Biochemist: The target is a DUF4440 domain-containing protein from Gammaproteobacteria.

Target sequence: MNKLMCTLLVLMILPGCKKSEDLETSVNNRWQAVVENDLEKAYEYFSPGYKKIENLLSYRNRIATAKINMNWTSGKYKSAQCETDSDTDTVSTCKVQVQVAYTYTFPRRSMGTVGTESVVVEDWIQVKGKWYLVPKER

Starting minibinder: QQEEEEELLEEARQVAREIMQLIWELIEEIEEEEEEEEEEDEEEIEEMLEEIMAVLEAFAKLRMQLMNGDITFKEFISEARRIRNRLRRMLRQ

In silico complex, binder last:
């Protein structure tokens, strides 16, 4: 066997690397962006419809307000309950449980930080192979 | 329009800072009582700490709702004021 045969096999595998992120990866990557303060990346996970309602500046203001004396330290996919639209087979809706860790920071050193975890539920949809966060309706 | 949104943003930030200041005051008061070595009811101190932790969790969940776009700034302010009022009652005890 020569090196050209091995090279062709690697090229055959590359199409799989172009697959869309799955739900767990999308949820984890969005939370990593939030933790790293990469707000442009985190904002892009919102559905196109929601992004028409809230621009990036407004999103940055929500995050800044949410982080007053508090830091998110992680967010990890735990589970999901999903439904697929039987009419199209191309749209899935999932309720995702995410385990989120955070710390509170107090002004005086004697307190240090207080950290814990909570579970949040997020609504995600799949549209044309991509997963998007959809804020809950009120 | 633009002025109203900026006022809501500032109001949301101010109530969040006020909540954190009130929690700080509660914790500082507990620490002062412990340092005096007076025989405070240990059960009372434990109950207060548990209530403070419950408030911190409730506020963290409220912040997550704001961050994820699940609530508006007006809704955040309304719920945050309820948390603030709870903390003010705890300080009066």
């Amino acid at each position: 066997m020569n090196k050209l045969m091995c090279t062709l096999l690697v090229l055959m595998i590359l199409p799989g690397c172009k697959k869309s992120e799955d739900l767990e990866t999308s949820v984890n990557n969005r939370w990593q962006a939030v933790v790293e303060n990469d707000l442009e990346k985190a904002y892009e996970y919102f559905s196109p419809g929601y992004k028409k309602i809230e621009n990036l500046l407004s999103y940055r203001n929500r995050i800044a307000t949410a982080k007053i004396n508090m830091n998110w330290t992680s967010g990890k996919y735990k589970s999901a309950q999903c439904e697929t639209d039987s009419d199209t087979d191309t749209v899935s809706t999932c309720k995702v449980q995410v385990q989120v860790a955070y710390t509170y920071t107090f002004p005086r050193r004697s307190m240090g930080t207080v950290g814990t975890e909570s579970v949040v539920v997020e609504d995600w949809i799949q549209v044309k192979g991509k997963w998007y966060l959809v804020p809950k309706e009120r | 329009q633009q002025e109203e949104e900026e006022e809501l943003l500032e109001e949301a930030r101010q109530v969040a800072r006020e909540i954190m200041q009130l929690i700080w005051e509660l914790i500082e008061e507990i620490e002062e009582e412990e340092e005096e070595e007076e025989e405070e009811d240990e059960e009372e101190i434990e109950e207060m700490l548990e209530e403070i932790m419950a408030v911190l969790e409730a506020f963290a969940k409220l912040r997550m709702q704001l961050m994820n776009g699940d609530i508006t700034f007006k809704e955040f302010i309304s719920e945050a004021r309820r948390i603030r009022n709870r903390l003010r009652r705890m300080l009066r005890q």

Structural biologist: All structures and effects on binding here are computed estimates, not measurements.

Biochemist: Is E28K, in the binder's first helix, likely to strengthen binding?

Structural biologist: No, it is probably neutral. Glu28 forms a salt bridge with the target's Arg108, and lysine puts a like charge there instead. That sounds costly, so the pairing apparently contributes little. The starting binder remains the working design.

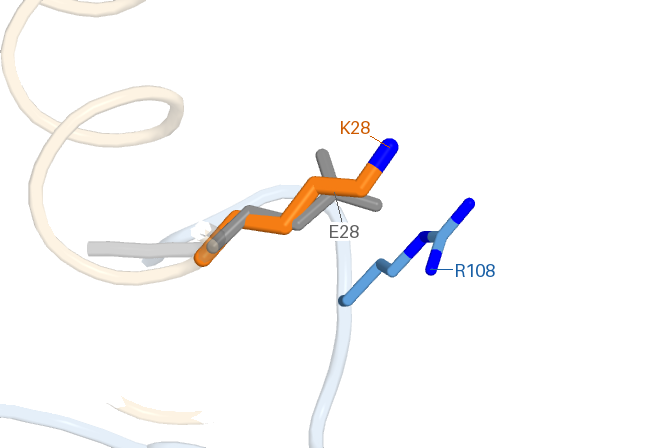
E28K beside the target's Arg108, with the old side chain gray, the new one orange and target residues blue. Only one of the repeated predictions is pictured each time, with dashes for its possible hydrogen bonds; the discussion ignores those that don't recur across predictions.

Biochemist: What would you expect from R63Q, in the second helix?

Structural biologist: Expect weaker binding. Arg63 hydrogen-bonds to the backbone of the target's Ala66 and Ile68 and lies against Ala66, Met70 and Trp72. Glutamine bonds to Ala66 and Asn69 but loses Ile68 and Trp72, and other binder contacts drop away. The shorter side chain seems unable to do arginine's whole job.

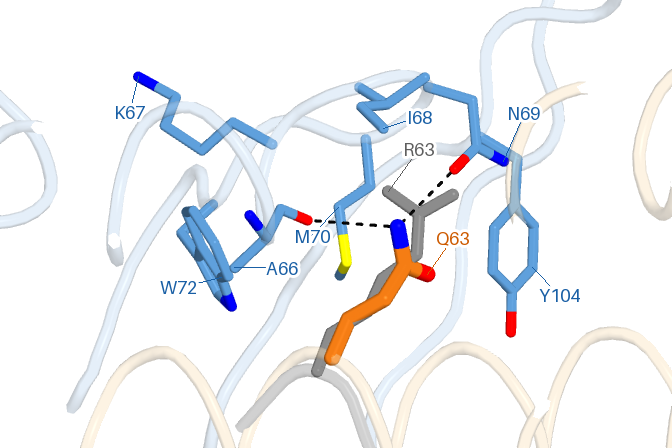
R63Q with the target's Ala66, Ile68, Asn69, Met70 and Trp72.

Biochemist: With E6M, in the first helix, would you call the binder stronger or weaker?

Structural biologist: Neither; the prediction is comparable to before. Neither glutamate nor methionine makes lasting contact with the target here, so the added hydrophobic surface has no partner.

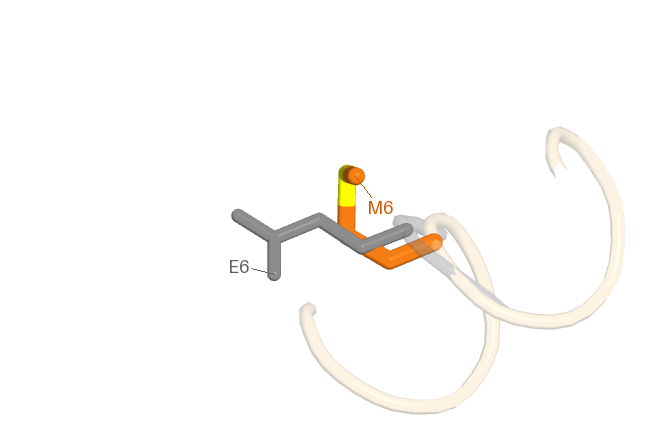
E6M, with no target residue close enough to be drawn.

Biochemist: Is A60M, in the second helix, likely to help?

Structural biologist: No, it probably weakens binding greatly. Ala60 nestles against the target's Met70, Tyr102 and Tyr104. Methionine touches the same residues, but the hydrogen bonds from the binder's backbone at positions 56 and 60 to Tyr104 disappear, as does Asn68's bond to the target's Arg30. I infer that the extra bulk prevents the helix from seating closely.

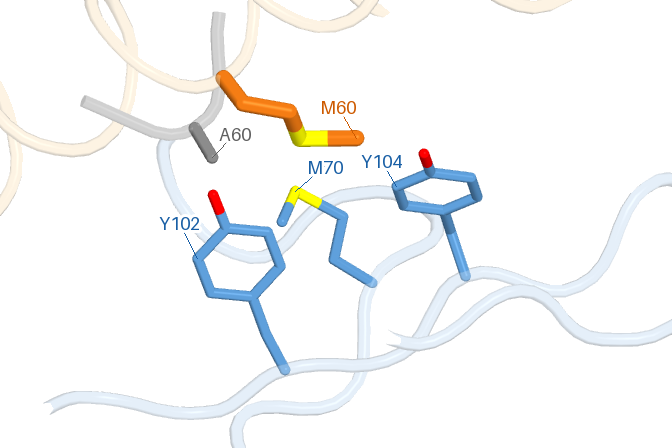
A60M with the target's Met70, Tyr102 and Tyr104.

Biochemist: What should we expect from L66A, further along that helix?

Structural biologist: Much weaker binding, likely. Leu66 rests against the target's Arg62 and Thr65, and its backbone hydrogen-bonds to Arg62. With alanine, the model cannot place the binder reliably, so new contacts cannot be described. Leucine's bulk may be needed to support this part of the interface.

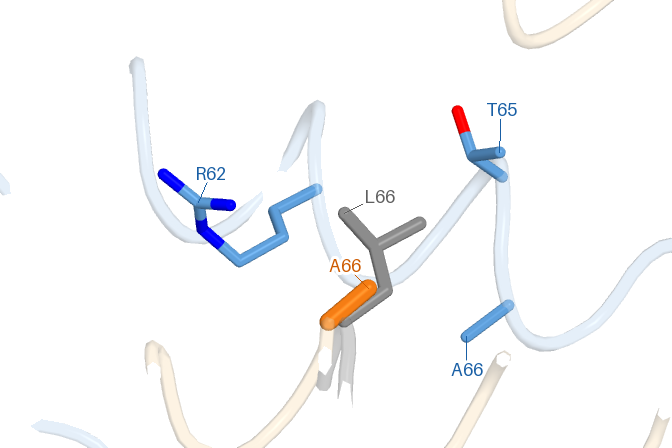
L66A with the target's Arg62, Thr65 and Ala66.

Biochemist: Would I23F, in the first helix, make a stronger or weaker binder?

Structural biologist: Weaker, by prediction. Both side chains touch Phe106 in a target loop. With phenylalanine, the binder's Met64 gains contact with the target's Met70, but its Trp24 loses Phe106, and its Met20 and Leu56 lose interactions with Tyr104. The larger ring may disturb its neighbors' fit.

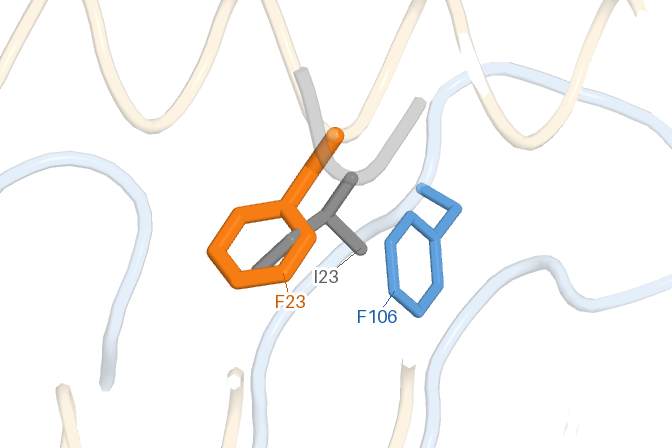
I23F beside the target's Phe106.

Biochemist: Is F76V, in the third helix, likely to strengthen binding?

Structural biologist: No, it probably weakens it. Phe76 reaches the target's Thr65, while valine has no stable contact. The binder's Phe59 picks up the target's Tyr104, apparently without compensating. The ring may also brace the binder's own helices.

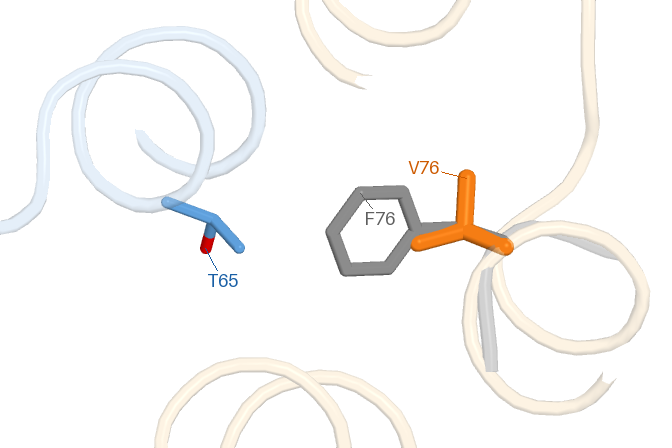
F76V beside the target's Thr65.

Biochemist: What would you expect from R13T, in the first helix?

Structural biologist: Expect roughly unchanged binding. Arg13 hydrogen-bonds to the target's Thr65 and touches both it and Ile68. Threonine keeps only the Ile68 contact, which suggests that arginine brings little net benefit here.

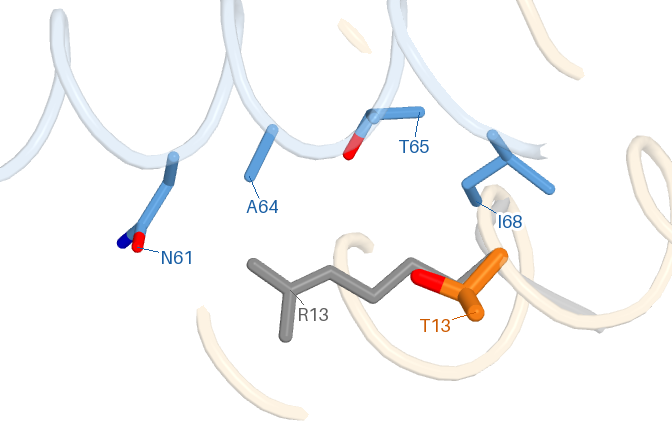
R13T with the target's Asn61, Ala64, Thr65 and Ile68.

Biochemist: Stronger or weaker with D70L, in the loop after the second helix?

Structural biologist: Far weaker, the model predicts. Asp70 forms a salt bridge with the target's Lys136 and hydrogen-bonds to its backbone. Leucine still touches that lysine, but its hydrocarbon side chain can make neither polar interaction, which plausibly explains the loss.

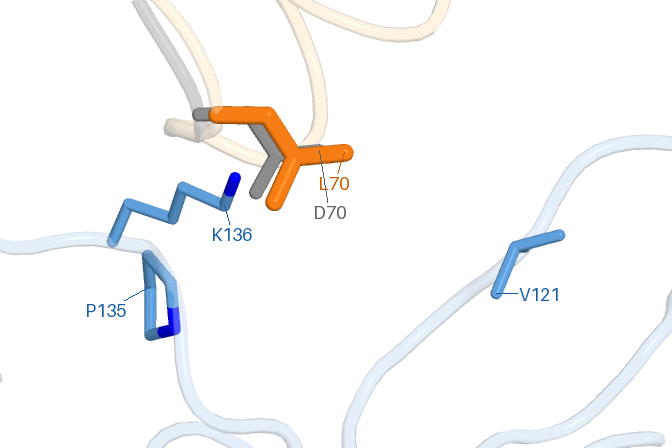
D70L with the target's Val121, Pro135 and Lys136.

Biochemist: Is E75Q, in the third helix, likely to improve binding?

Structural biologist: No, it is probably neutral. Glutamate and glutamine both just graze the target's Arg138, so the charge seems to matter little in this arrangement. The working design is still the starting sequence.

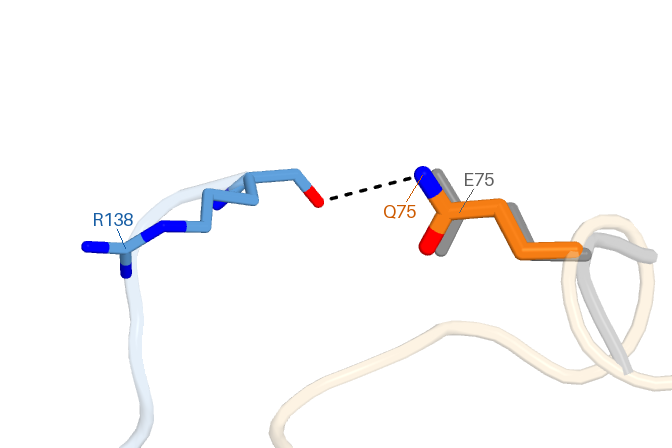
E75Q beside the target's Arg138.

Biochemist: What do you expect from N68K, at the end of the second helix?

Structural biologist: Expect much weaker binding. Asn68 hydrogen-bonds to the target's Arg30 and Glu122. Lysine gives up both for a bond to the backbone of Val121, and the binder's Asp70 also loses its salt bridge. An amide can donate and accept hydrogen bonds, suiting these oppositely charged partners. Lysine only donates, and Arg30 may repel it.

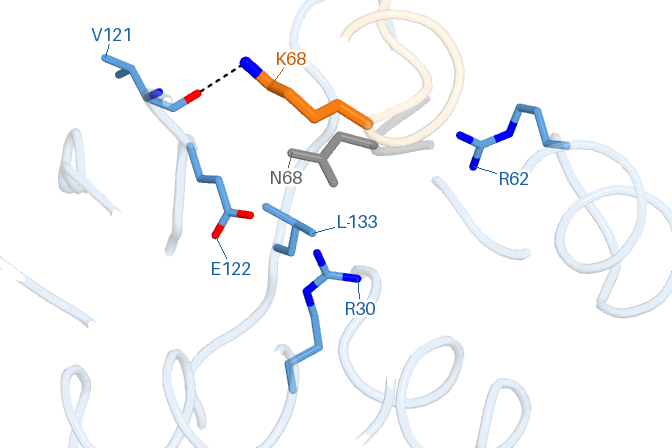
N68K with the target's Arg30, Arg62, Val121, Glu122 and Leu133.

Biochemist: Would L9V, in the first helix, give a stronger or weaker binder?

Structural biologist: Stronger, according to the prediction. Leucine and valine both sit against Asn61 on a target helix, so the contacts do not explain the gain. The smaller side chain may simply fit more easily. L9V enters the working design.

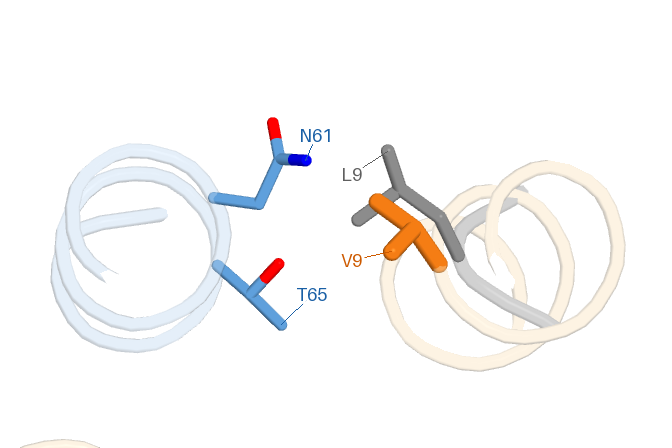
L9V with the target's Asn61 and Thr65.

Biochemist: Is M64H, in the second helix, likely to strengthen that design?

Structural biologist: Yes, likely. Met64 lies against the target's Trp72, Val100, Tyr102 and Val120. Histidine keeps Val120, trades the others for Trp31 and Glu122, and hydrogen-bonds to that glutamate. A ring with polar nitrogens seems well matched to this partly hydrophobic, partly charged surface. The predicted gain comes even though the binder loses Asp70's salt bridge and Phe76's contact with Thr65. M64H is carried forward with L9V.

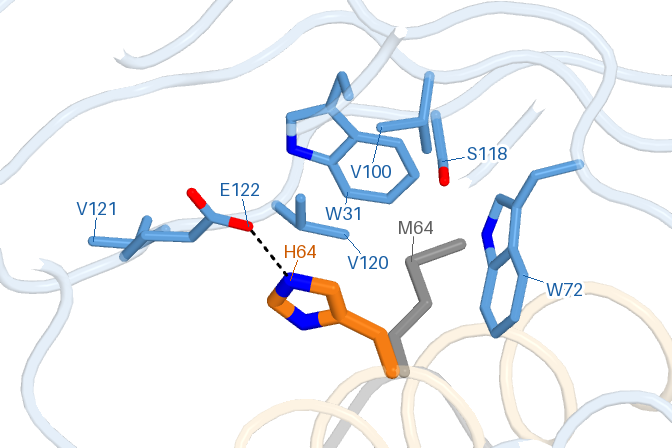
M64H with the target's Trp31, Trp72, Val100, Val120 and Glu122.

Biochemist: What would you expect from R13Q, back in the first helix?

Structural biologist: Expect stronger binding, probably. Glutamine preserves arginine's hydrogen bond to the target's Thr65 and its contacts with Thr65 and Ile68. Elsewhere, the binder's Glu75 gains a salt bridge to Arg138 and Phe76 regains Thr65, while Met53 loses the target's Val114 and Ala60 its bond to Tyr104. Glutamine may offer the reach that threonine lacks without arginine's bulk and charge. R13Q joins the working design.

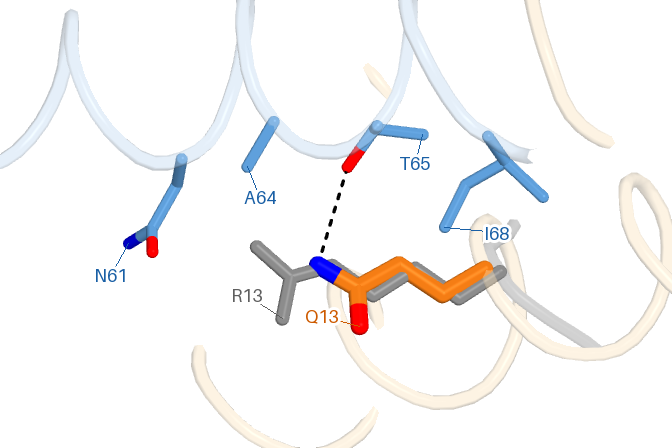
R13Q with the target's Asn61, Ala64, Thr65 and Ile68.

Biochemist: Stronger or weaker with E5F, near the start of that helix?

Structural biologist: Neither; predicted binding is comparable. Glu5 only brushes the target's Ser58, whereas phenylalanine lies against Ser58 and Asn61. These small polar residues probably offer an aromatic ring little reward, and the substitution is not kept.

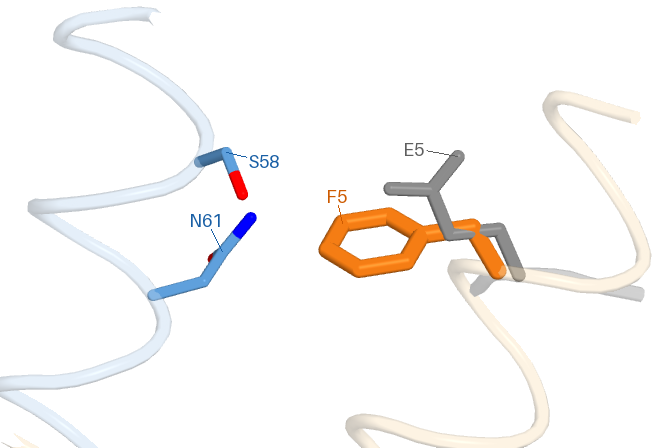
E5F with the target's Ser58 and Asn61.

Biochemist: Is R63Q likely to help now that the working design has changed?

Structural biologist: No, it probably weakens binding here too. Glutamine now keeps both bonds to the target's Ala66 and Ile68 backbone and adds one to Tyr104, but again misses Trp72. The binder's His64 leaves Trp31 and its bond to Glu122 for a bond to Trp72, and the backbone bond to Tyr104 moves from Leu56 to Ala60. Hydrogen bonds alone apparently cannot replace arginine's reach and charge.

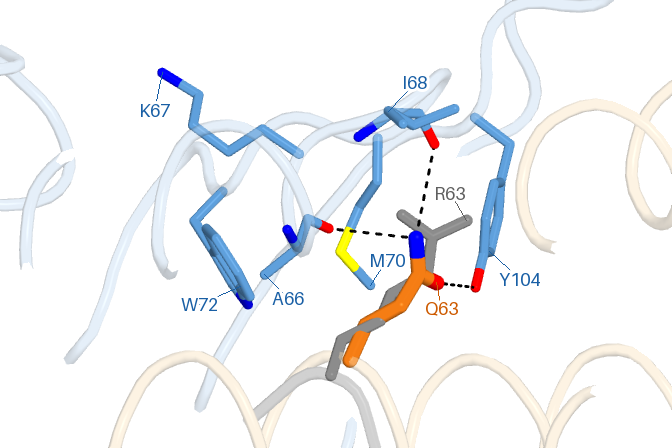
R63Q with the target's Ala66, Ile68, Met70, Trp72 and Tyr104.

Biochemist: And what would you expect from R63E?

Structural biologist: Much weaker binding, likely. Of arginine's interactions, glutamate retains only a contact with the target's Ala66. Arginine can donate hydrogen bonds to backbone carbonyls, and a carboxylate cannot, which may be why it fares worse than glutamine. The binder's Met20 and Met67 also lose Phe106 and Val34, respectively, though Ala60 gains Met70 and Asp70 recovers its salt bridge.

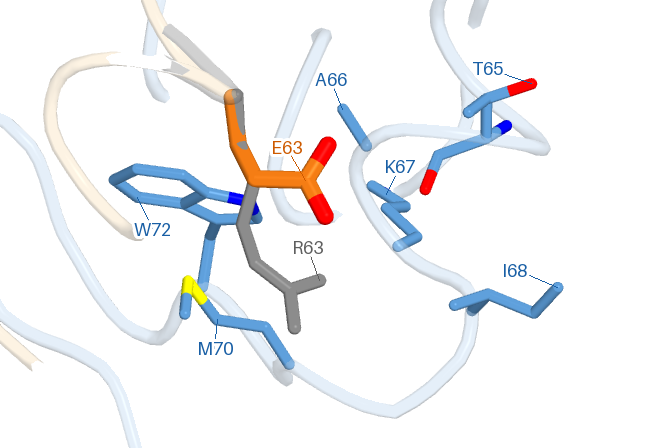
R63E with the target's Ala66, Ile68, Met70 and Trp72.

Biochemist: Would you call the binder stronger or weaker with L56W, in the second helix?

Structural biologist: Far weaker, in the model. Leu56 sits against the target's Tyr104 and hydrogen-bonds to it through the backbone. Tryptophan loses that bond, spreads across Asn69 and the stretch from Tyr104 to Pro107, and bonds to Thr105's backbone. The binder shifts: its Ile23 and Ile27 gain contacts around Pro107, but Ala16 leaves Ile68 and Met20 leaves Tyr104 and Phe106. The large ring appears to make room by displacing a better arrangement.

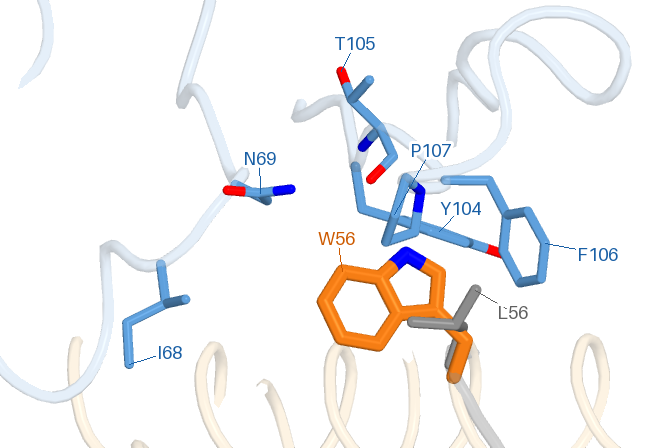
L56W with the target's Asn69 and Tyr104 through Pro107, the old binder laid onto the new pose.

Biochemist: Which design is best overall?

Structural biologist: The one carrying L9V, M64H and R13Q. It is predicted to bind far better than the starting binder, with a confidently modelled interface.

Final sequence: QQEEEEELVEEAQQVAREIMQLIWELIEEIEEEEEEEEEEDEEEIEEMLEEIMAVLEAFAKLRHQLMNGDITFKEFISEARRIRNRLRRMLRQ

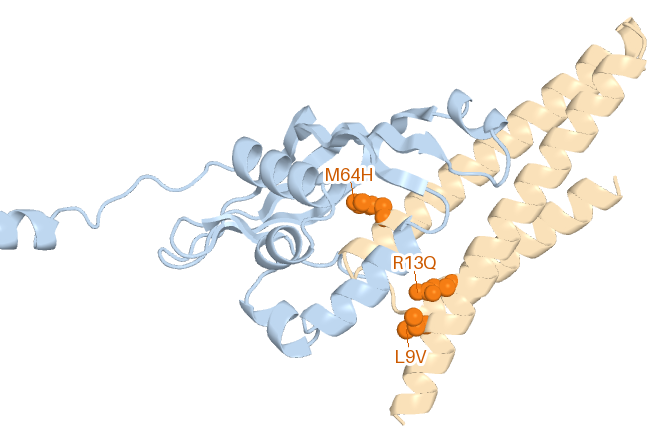
The whole final complex, with the target pale blue, the binder pale orange and side chains that differ from the start as orange spheres.

Biochemist: What does this target want from a binder?

Structural biologist: The predictions favor a closely seated second helix, with leucine at binder position 56 against the target's Tyr104, a small alanine at 60 by Tyr102, and leucine at 66 against Arg62 and Thr65. Met67, never varied here, lies among the target's Trp31, Val34, Ile63 and Trp72.

They also favor specific polar groups: arginine at 63 for the backbone of the target's Ala66 and Ile68, histidine at 64 for Glu122, asparagine at 68 between Arg30 and Glu122, and aspartate at 70 for Lys136. Asp70's backbone-directed hydrogen bond may count for more than its salt bridge, which the final design lacks.

On the flanking helices, the preferred residues are valine at 9 by the target's Asn61, glutamine at 13 and phenylalanine at 76 by Thr65, and isoleucine at 23 by Phe106. The substitutions tried at binder positions 5, 6, 28 and 75 make little predicted difference.

The predictions argue against extra bulk at 23, 56 or 60, smaller side chains at 66 or 76, and replacing the polar groups at 63, 68 or 70. They reward a new contact only when it suits the local chemistry and leaves the rest of the interface well seated.